The surface this antibody Fv covers is a mostly helical patch of a phasin domain-containing protein from Acetobacter. It takes in a short acidic loop, a cluster of aromatic and other hydrophobic side chains, and a stretch of helix bearing both kinds of charge. All the structures and binding effects below come from prediction, and none has been measured.

Target: MGNLPEGMPARTFSPMLAGLPPAVQETAETMRRQAIWMRQSERMAFQRDDVKTAQMFGDHAEDAELKLREYLLPFVAARDAAPMTLPANVVLFPGVRS

Starting Fv: VH: EVQLVESGGGLVKPGGSLKLSCTASGFTFSKYSMSWVRQTPEKRLEWVAFIYKGGDMTYYPDTVKGRFTISRDNAENTLYLQMSSLKSEDTAIYYCARDGYGVADYWGLGTTLTVSS VL: DIQMTQSPSSLSASLGGRVTITCKASQDLGKFLAWYQHKPGKGPRLLIHYTSKLEPGIPSRFSGSGSGRDYSFSISNLEPEDVATYYCLQLFSSSSFGAGTKLELK

Co-folded model of the target and the binder:
């Protein structure tokens, strides 16, 4: 449903940015790396039984993921509404609900 | 409005036990993790217990691990702290706090525990 | 364990003035640091989380900044209600508070 790819690895995430302004792509990649780091830190905290810290990283990771989705949404919508450019088949967010 | 009301504090001798309670209102209690935080006579703040919103996961610092047990009753909107093997360094004001993002965003007024011979 | 060094331990300032309190951590906190205000007879009040994010209802004269191991908290345009003890809290691993800073008005 308009969600980011699980884990957001560069090989599945970065192609979804095709056709966006370069500054937007750079910002999105920075936000992606931040969210990934929080998810990795959450996993590591659970592994050491630090549930409080794990919850903290999980909450921030969810927030970071939401902010990345919200940041990209207007740019993806504008790109997908424009006349065809390359690559036309990359769609990050199917349809925006209002 | 979020309200947290602690009770059960008092004077206890070393080695004794005491159970604190915290009644929550103004929010959906079962959706939030909860914590106990204490302020010592030296005005230091210490996180002493954490319980996940589901009640099945808890966390304690080494200073109280094995002596303190946090629990919750989501049906009664109540948080508990069972304390045993109390030491003089456990003397503090104990606060009930709602936890999110690793921080306590709402706190009660506290209940005082004094551990003294 | 992460050691937090909060400075100064106390300070005195005039109404309308500006104060700055610092916390230095023994390791990089990734901006996972919060600031609390505590007045006697009341519960602590969360002012700022994640280094610089003001909580709802907190006046903009409170601010926070920092990264890595070094974090700052400032109050501008001091008011009588700002008399309190202020604490930083690191959240990066096993949460710990700074020792506190007692603010008094001259």
């Amino acid at each position: 449903m308009g969600n980011l790819p699980e884990g957001m690895p560069a090989r599945t995430f970065s192609p979804m940015l095709a056709g966006l302004p370069p500054a937007v792509q750079e910002t999105a990649e920075t936000m992606r790396r931040q969210a990934i780091w929080m998810r990795q830190s959450e996993r590591m905290a659970f592994q050491r039984d630090d549930v409080k810290t794990a919850q903290m990283f999980g909450d921030h990771a969810e927030d970071a993921e939401l902010k990345l989705r919200e940041y990209l949404l207007p740019f993806v919508a504008a790109r997908d509404a424009a006349p065809m450019t390359l690559p036309a088949n990359v769609v990050l967010f199917p349809g925006v609900r209002s | 409005e979020v309200q947290l009301v602690e009770s059960g504090g008092g004077l206890v001798k070393p080695g004794g036990s005491l159970k604190l309670s915290c009644t929550a209102s103004g929010f959906t209690f079962s959706k939030y993790s909860m914590s106990w935080v204490r302020q010592t006579p030296e005005k230091r703040l210490e996180w002493v217990a954490f319980i996940y919103k589901g009640g099945d996961m808890t966390y304690y610092p080494d200073t109280v691990k094995g002596r303190f047990t946090i629990s919750r009753d989501n049906a009664e909107n109540t948080l508990y702290l069972q304390m045993s093997s109390l030491k003089s360094e456990d003397t503090a004001i104990y606060y009930c706090a709602r936890d999110g993002y690793g921080v306590a965003d709402y706190w009660g007024l506290g209940t005082t525990l004094t551990v003294s011979s | 364990d992460i050691q937090m060094t909060q400075s100064p331990s106390s300070l005195s300032a005039s109404l309308g003035g500006r104060v700055t309190i610092t916390c230095k951590a023994s390791q990089d906190l990734g901006k996972f640091l919060a600031w609390y205000q505590h007045k006697p007879g009341k519960g602590p009040r969360l002012l700022i989380h994640y280094t610089s994010k003001l909580e709802p209802g907190i006046p903009s004269r409170f601010s926070g900044s920092g990264s890595g191991r070094d974090y700052s908290f400032s109050i501008s345009n001091l008011e009588p209600e700002d008399v309190a003890t202020y604490y930083c809290l690191q959240l990066f691993s096993s949460s710990s508070f700074g020792a506190g800073t007692k603010l008094e008005l001259k």

Numbering runs sequentially along each chain, with no antibody scheme, and binder residues are labelled heavy or light. At the start, heavy W47, F50, M57 and Y59 gather around target F46 and D50 to Q55, while heavy Y101 lies along target D59, H60 and D63. Light F32 and F92 meet the hydrophobic cluster around target F57, and light S94 and S95 hydrogen bond in and beside the loop. Each mutant is built on the current lead and compared with it.

The first mutant is heavy G102D, at a CDR-H3 glycine whose backbone hydrogen bonds to target K52. It ranks far lower, with no reliable bound structure. An aspartate near a lysine sounds attractive, but there may be no room for a side chain here, or the loop may need a backbone shape that suits glycine.

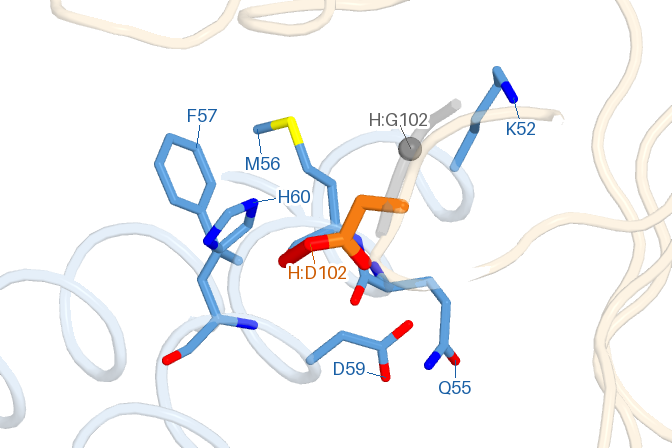
Heavy G102D near target K52, Q55, M56 and D59, with the old side chain in gray, the new one in orange and target residues in blue. In every panel, a dashed line is a polar contact in that particular model; the discussion ignores those that don't recur across predictions.

Heavy Y52N replaces a CDR-H2 tyrosine that only grazes target Q55. This one ranks higher and becomes the current lead. The asparagine makes just as little contact, but heavy Y59 now reaches target V51, and light K53 no longer sits close to the like-charged target K67. Shedding a bulky ring may let the Fv settle differently, though the contacts at the mutated position do not explain the gain.

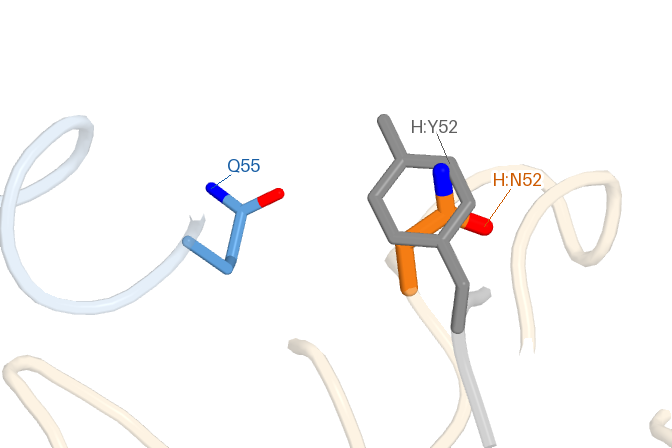
Heavy Y52N beside target Q55.

Next comes heavy Y101K + light L91Y. The heavy tyrosine rests against target D59, H60 and D63, with a backbone hydrogen bond to D59, and the light leucine brushes target T53 and M56. The pair ranks higher, and both mutations are carried forward. Heavy K101 keeps the packing on D59 and H60 and forms a salt bridge with D63, while light Y91 packs against M56. A cation facing acids and a ring against methionine both make chemical sense, but this mutant cannot divide the credit.

The surroundings shift too. Heavy K53 gains a salt bridge to target D59, while heavy D99 loses its bridge to target K52 and ends up near the like-charged D59. The backbone hydrogen bonds from heavy 101 and G102 disappear, light F32 loses a contact with target M38, and light K53 is back near target K67.

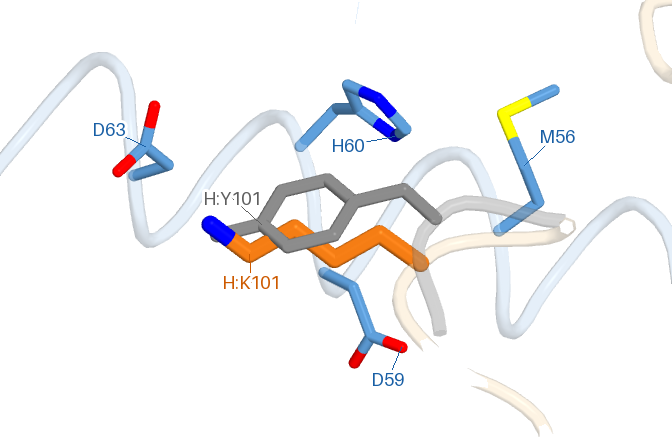
Heavy Y101K with target M56, D59, H60 and D63.

Heavy G102M revisits the glycine, which by now only skims target K52 and M56. The mutant ranks far lower and yields no dependable pose. Since a neutral, flexible side chain fails as aspartate did, crowding or backbone strain is a likelier cause than charge.

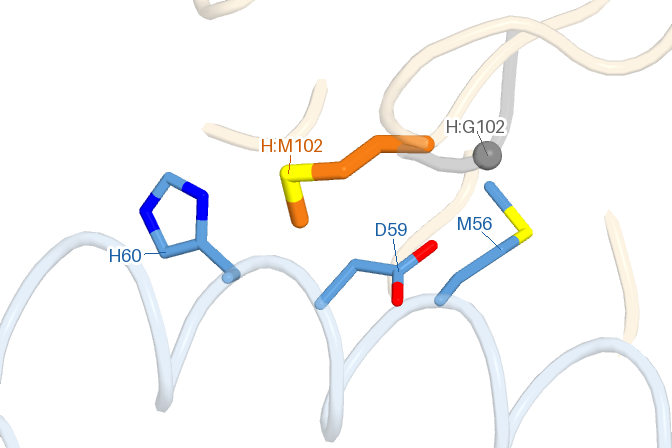
Heavy G102M with target M56, D59 and H60.

Heavy Y59V changes the CDR-H2 tyrosine lying against target D49 and D50 in the loop. It ranks far lower, and the complex cannot be modelled with confidence. A short, branched, nonpolar side chain is probably a poor partner for this polar loop.

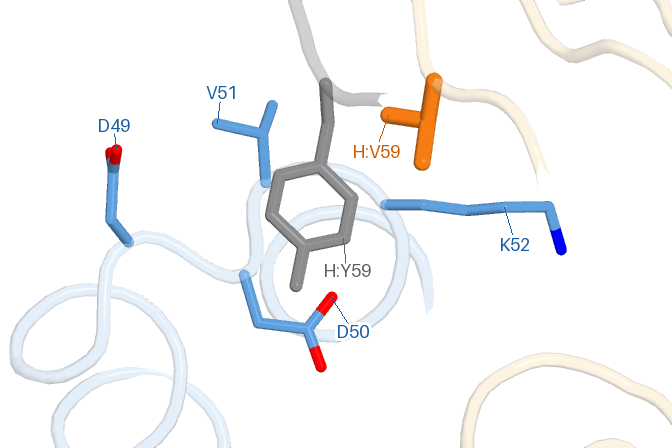
Heavy Y59V beside target D49, D50, V51 and K52.

Heavy Y59F + G102K removes the hydroxyl from that same tyrosine and puts lysine in place of the glycine next to target K52 and M56. Together they rank far lower, again without a trustworthy pose. Earlier results make the loss of glycine a sufficient suspect, so this says little about phenylalanine at heavy 59.

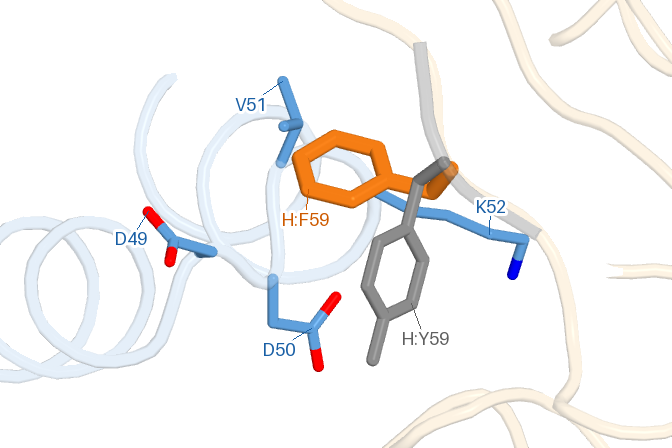
Heavy Y59F, overlaid on the earlier design's pose, with target D49, D50, V51 and K52.

With heavy Y59H, a smaller, polar ring replaces the tyrosine on target D49 and D50. The result ranks far lower, and no convincing bound structure emerges. Being aromatic and able to hydrogen bond is apparently not enough, perhaps because the exact shape and reach matter.

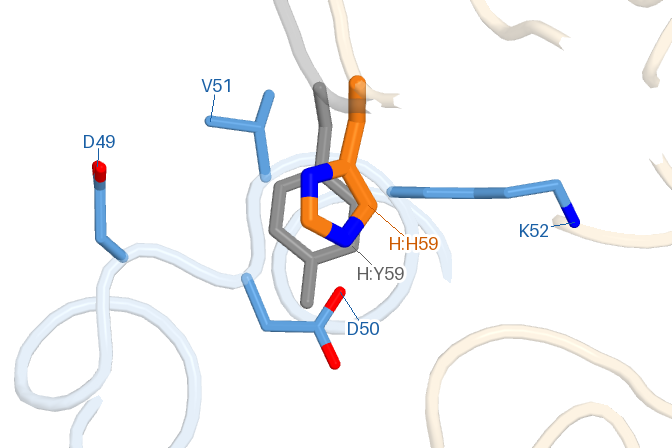
Heavy Y59H beside target D49, D50, V51 and K52.

In heavy S33A + M57R, the serine has a glancing contact with target Q55 and the methionine packs against target F46 and V51. The mutant ranks about level, so the current lead stays. Heavy A33 has no consistent contact, heavy R57 covers the same residues as the methionine, and the salt bridge from heavy K53 to target D59 drops out. Arginine's long aliphatic stem can plausibly stand in for methionine.

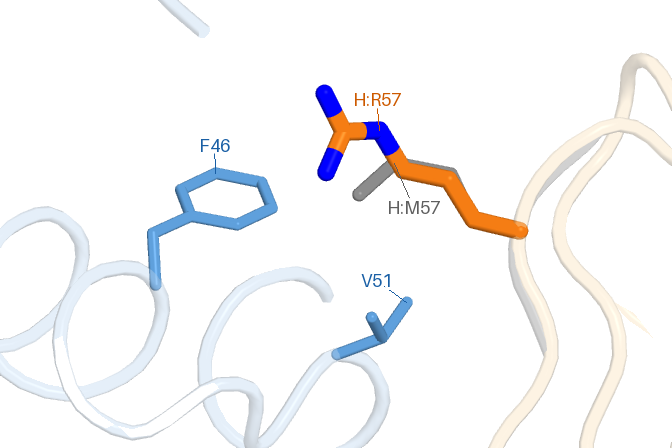
Heavy M57R with target F46 and V51.

Light G30H adds a side chain at a CDR-L1 position with no lasting target contact. It ranks higher and takes over as the current lead. The histidine packs against target W37, with no other contact changes to note. The likely benefit is that its ring covers more of the tryptophan, extending the aromatic patch around light F32.

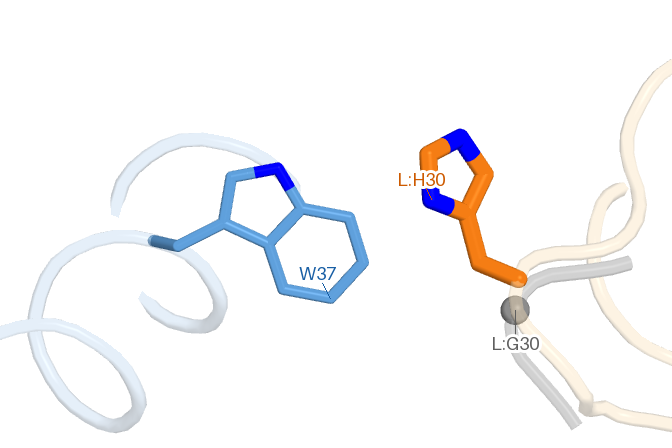
Light G30H next to target W37.

Heavy K101Y restores the original tyrosine in place of the lysine that lies on target D59 and H60 and pairs with D63. This reversion ranks far lower and has no credible pose. The lysine clearly matters in this background, probably through its charge. Tyrosine did give a pose earlier, so the light chain mutations made since may have left the site less able to accommodate it.

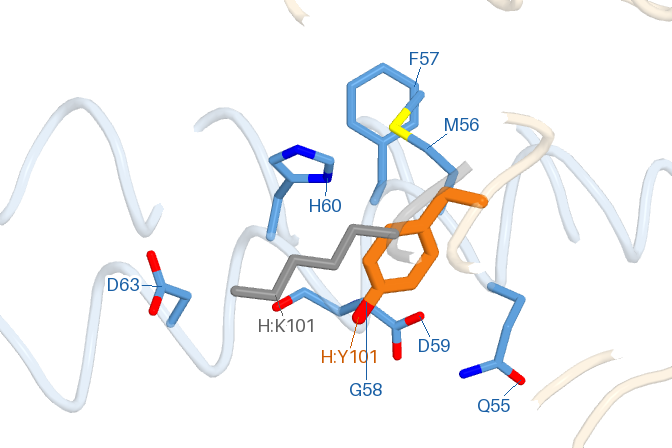
Heavy K101Y, overlaid on the earlier design's pose, with target residues including D59, H60 and D63.

Heavy K31S alters a CDR-H1 lysine that has no regular contact with the target. The ranking is essentially unchanged, and the mutation is not kept. Serine makes no regular contact either, as fits a position outside the interface. The heavy K53 bridge to target D59 vanishes again at no evident cost.

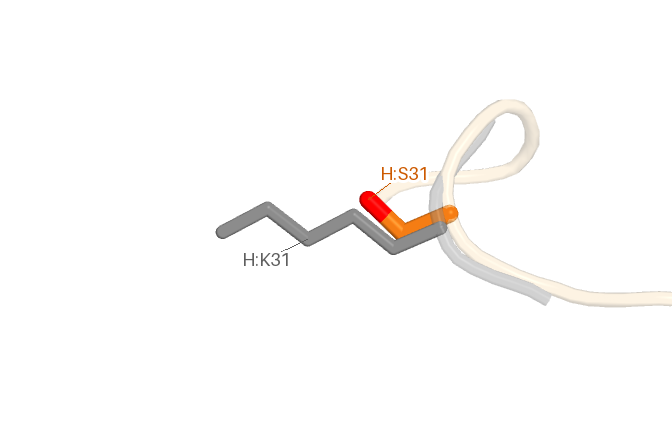
Heavy K31S, with no target residue near enough to be drawn.

Heavy F50M + light S95F changes two neighbors of target K52: the phenylalanine packs on it and on target V51 and Q55, and the serine hydrogen bonds to it. The combination ranks far lower, with no well-defined complex. Losing the flat ring could be responsible, as could replacing a small hydrogen-bonding group with a bulky one, and the two cannot be separated here.

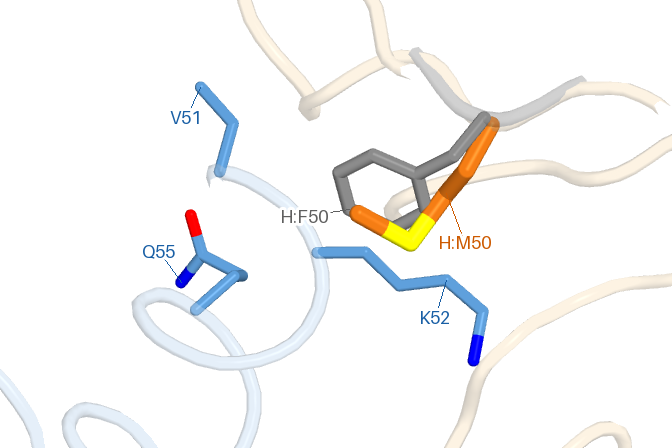
Heavy F50M, overlaid on the earlier design's pose, with target V51, K52 and Q55.

Heavy Y59N puts a small amide where the tyrosine now touches target D49, D50 and K52. It ranks about the same, and the current lead keeps its tyrosine. The asparagine packs on target V51 and K52 and hydrogen bonds to their backbone. It seems to trade the tyrosine's broad contact for a specific polar fit that valine cannot make and histidine may be the wrong shape for. Those two were tried before light G30H, however, so the backgrounds differ.

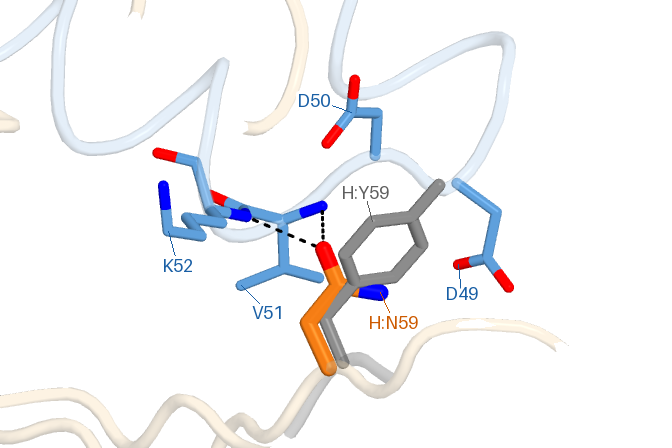
Heavy Y59N beside target D49, D50, V51 and K52.

Light Y91F takes the hydroxyl off the ring that lies against target M56. This mutant ranks on a par with the current lead and is not adopted. Phenylalanine packs on M56 too, suggesting that the ring makes the contact and the hydroxyl is dispensable. Around target D59, heavy K101 gains a backbone hydrogen bond, heavy K53 loses its salt bridge, and the like-charge contact from heavy D99 disappears.

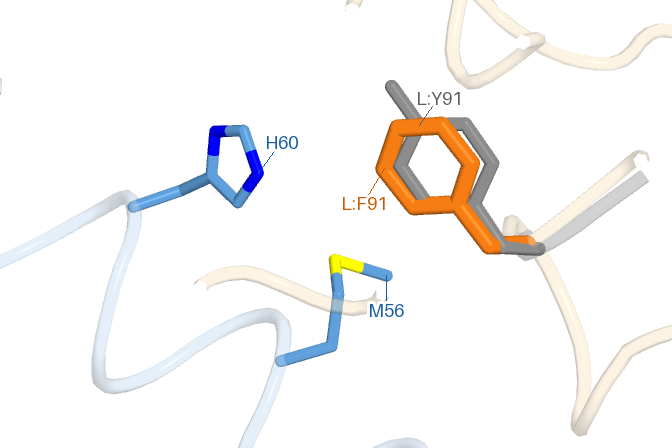
Light Y91F with target M56 and H60.

Heavy D99E + light H30F lengthens the acid sitting near target D59 and swaps the ring on target W37. The ranking hardly moves, so neither is carried forward. Heavy E99 avoids D59 and just reaches target K52, light F30 still packs on W37, and the heavy K53 bridge is lost. Either ring appears to suit the tryptophan, although opposing effects of the two mutations could be cancelling.

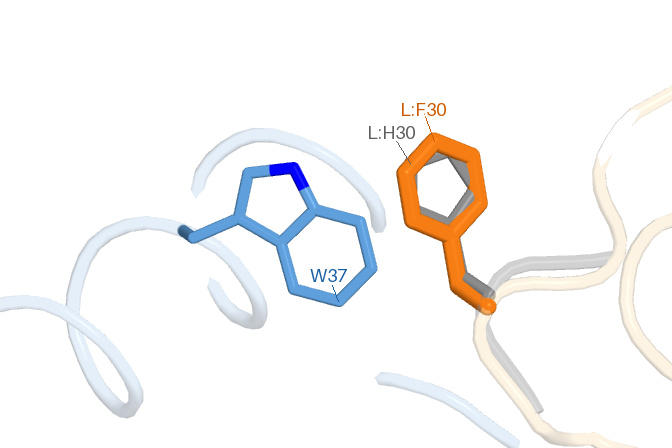
Light H30F next to target W37.

Heavy F50S shrinks the phenylalanine that spans target V51, K52 and Q55. It ranks far lower, leaving no reliable pose. This time the position is changed alone, and the likely explanation is that serine leaves a gap where the ring covered the valine and the stems of the lysine and glutamine.

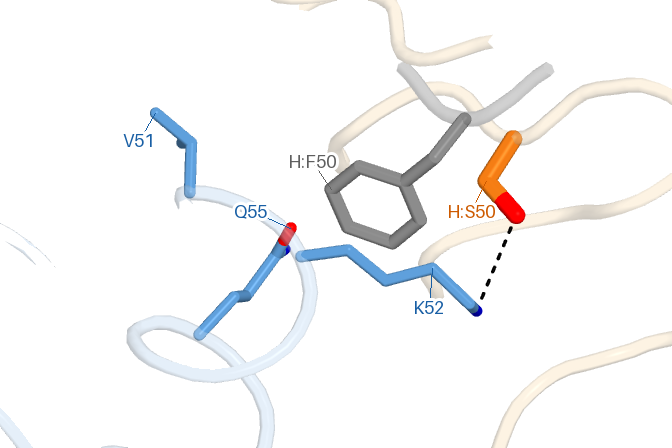
Heavy F50S with target V51, K52 and Q55.

The best design overall carries heavy Y52N + Y101K and light G30H + L91Y. It ranks far higher than the starting Fv for predicted binding, though its modelled interface is only moderately confident.

Final Fv: VH: EVQLVESGGGLVKPGGSLKLSCTASGFTFSKYSMSWVRQTPEKRLEWVAFINKGGDMTYYPDTVKGRFTISRDNAENTLYLQMSSLKSEDTAIYYCARDGKGVADYWGLGTTLTVSS VL: DIQMTQSPSSLSASLGGRVTITCKASQDLHKFLAWYQHKPGKGPRLLIHYTSKLEPGIPSRFSGSGSGRDYSFSISNLEPEDVATYYCLQYFSSSSFGAGTKLELK

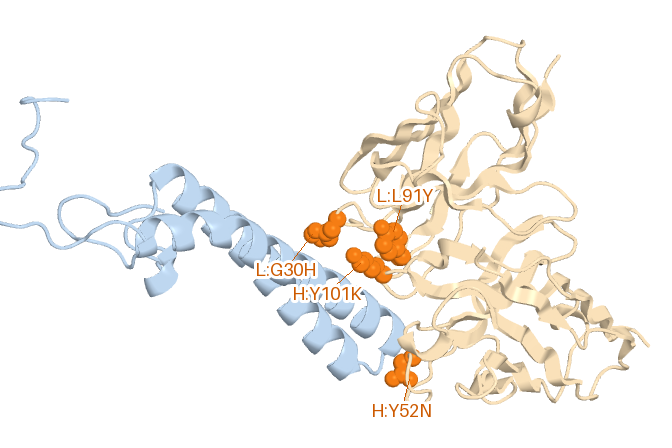
The whole final complex, with the target in pale blue, the binder in pale orange and the side chains that differ from the start as orange spheres.

For this target, the predictions favor aromatic side chains over W37, M56 and F57. Light F32 and F92 provide these throughout, joined by histidine or probably phenylalanine at light 30, and tyrosine or phenylalanine at light 91. Opposite target D59 and D63 they favor lysine at heavy 101, whereas the salt bridge from heavy K53 looks optional.

Around target V51 and K52, the modelled interface relies on phenylalanine at heavy 50 and on tyrosine or asparagine at heavy 59, alongside heavy W47 and hydrogen bonds from light S94 and S95. Asparagine is preferred to tyrosine at heavy 52, and heavy 57 appears to accept a long methionine or arginine over target F46. The things to avoid, on these predictions, are replacing heavy G102, shrinking heavy F50, putting valine or histidine at heavy 59, and returning heavy 101 to tyrosine once the light chain mutations are in place.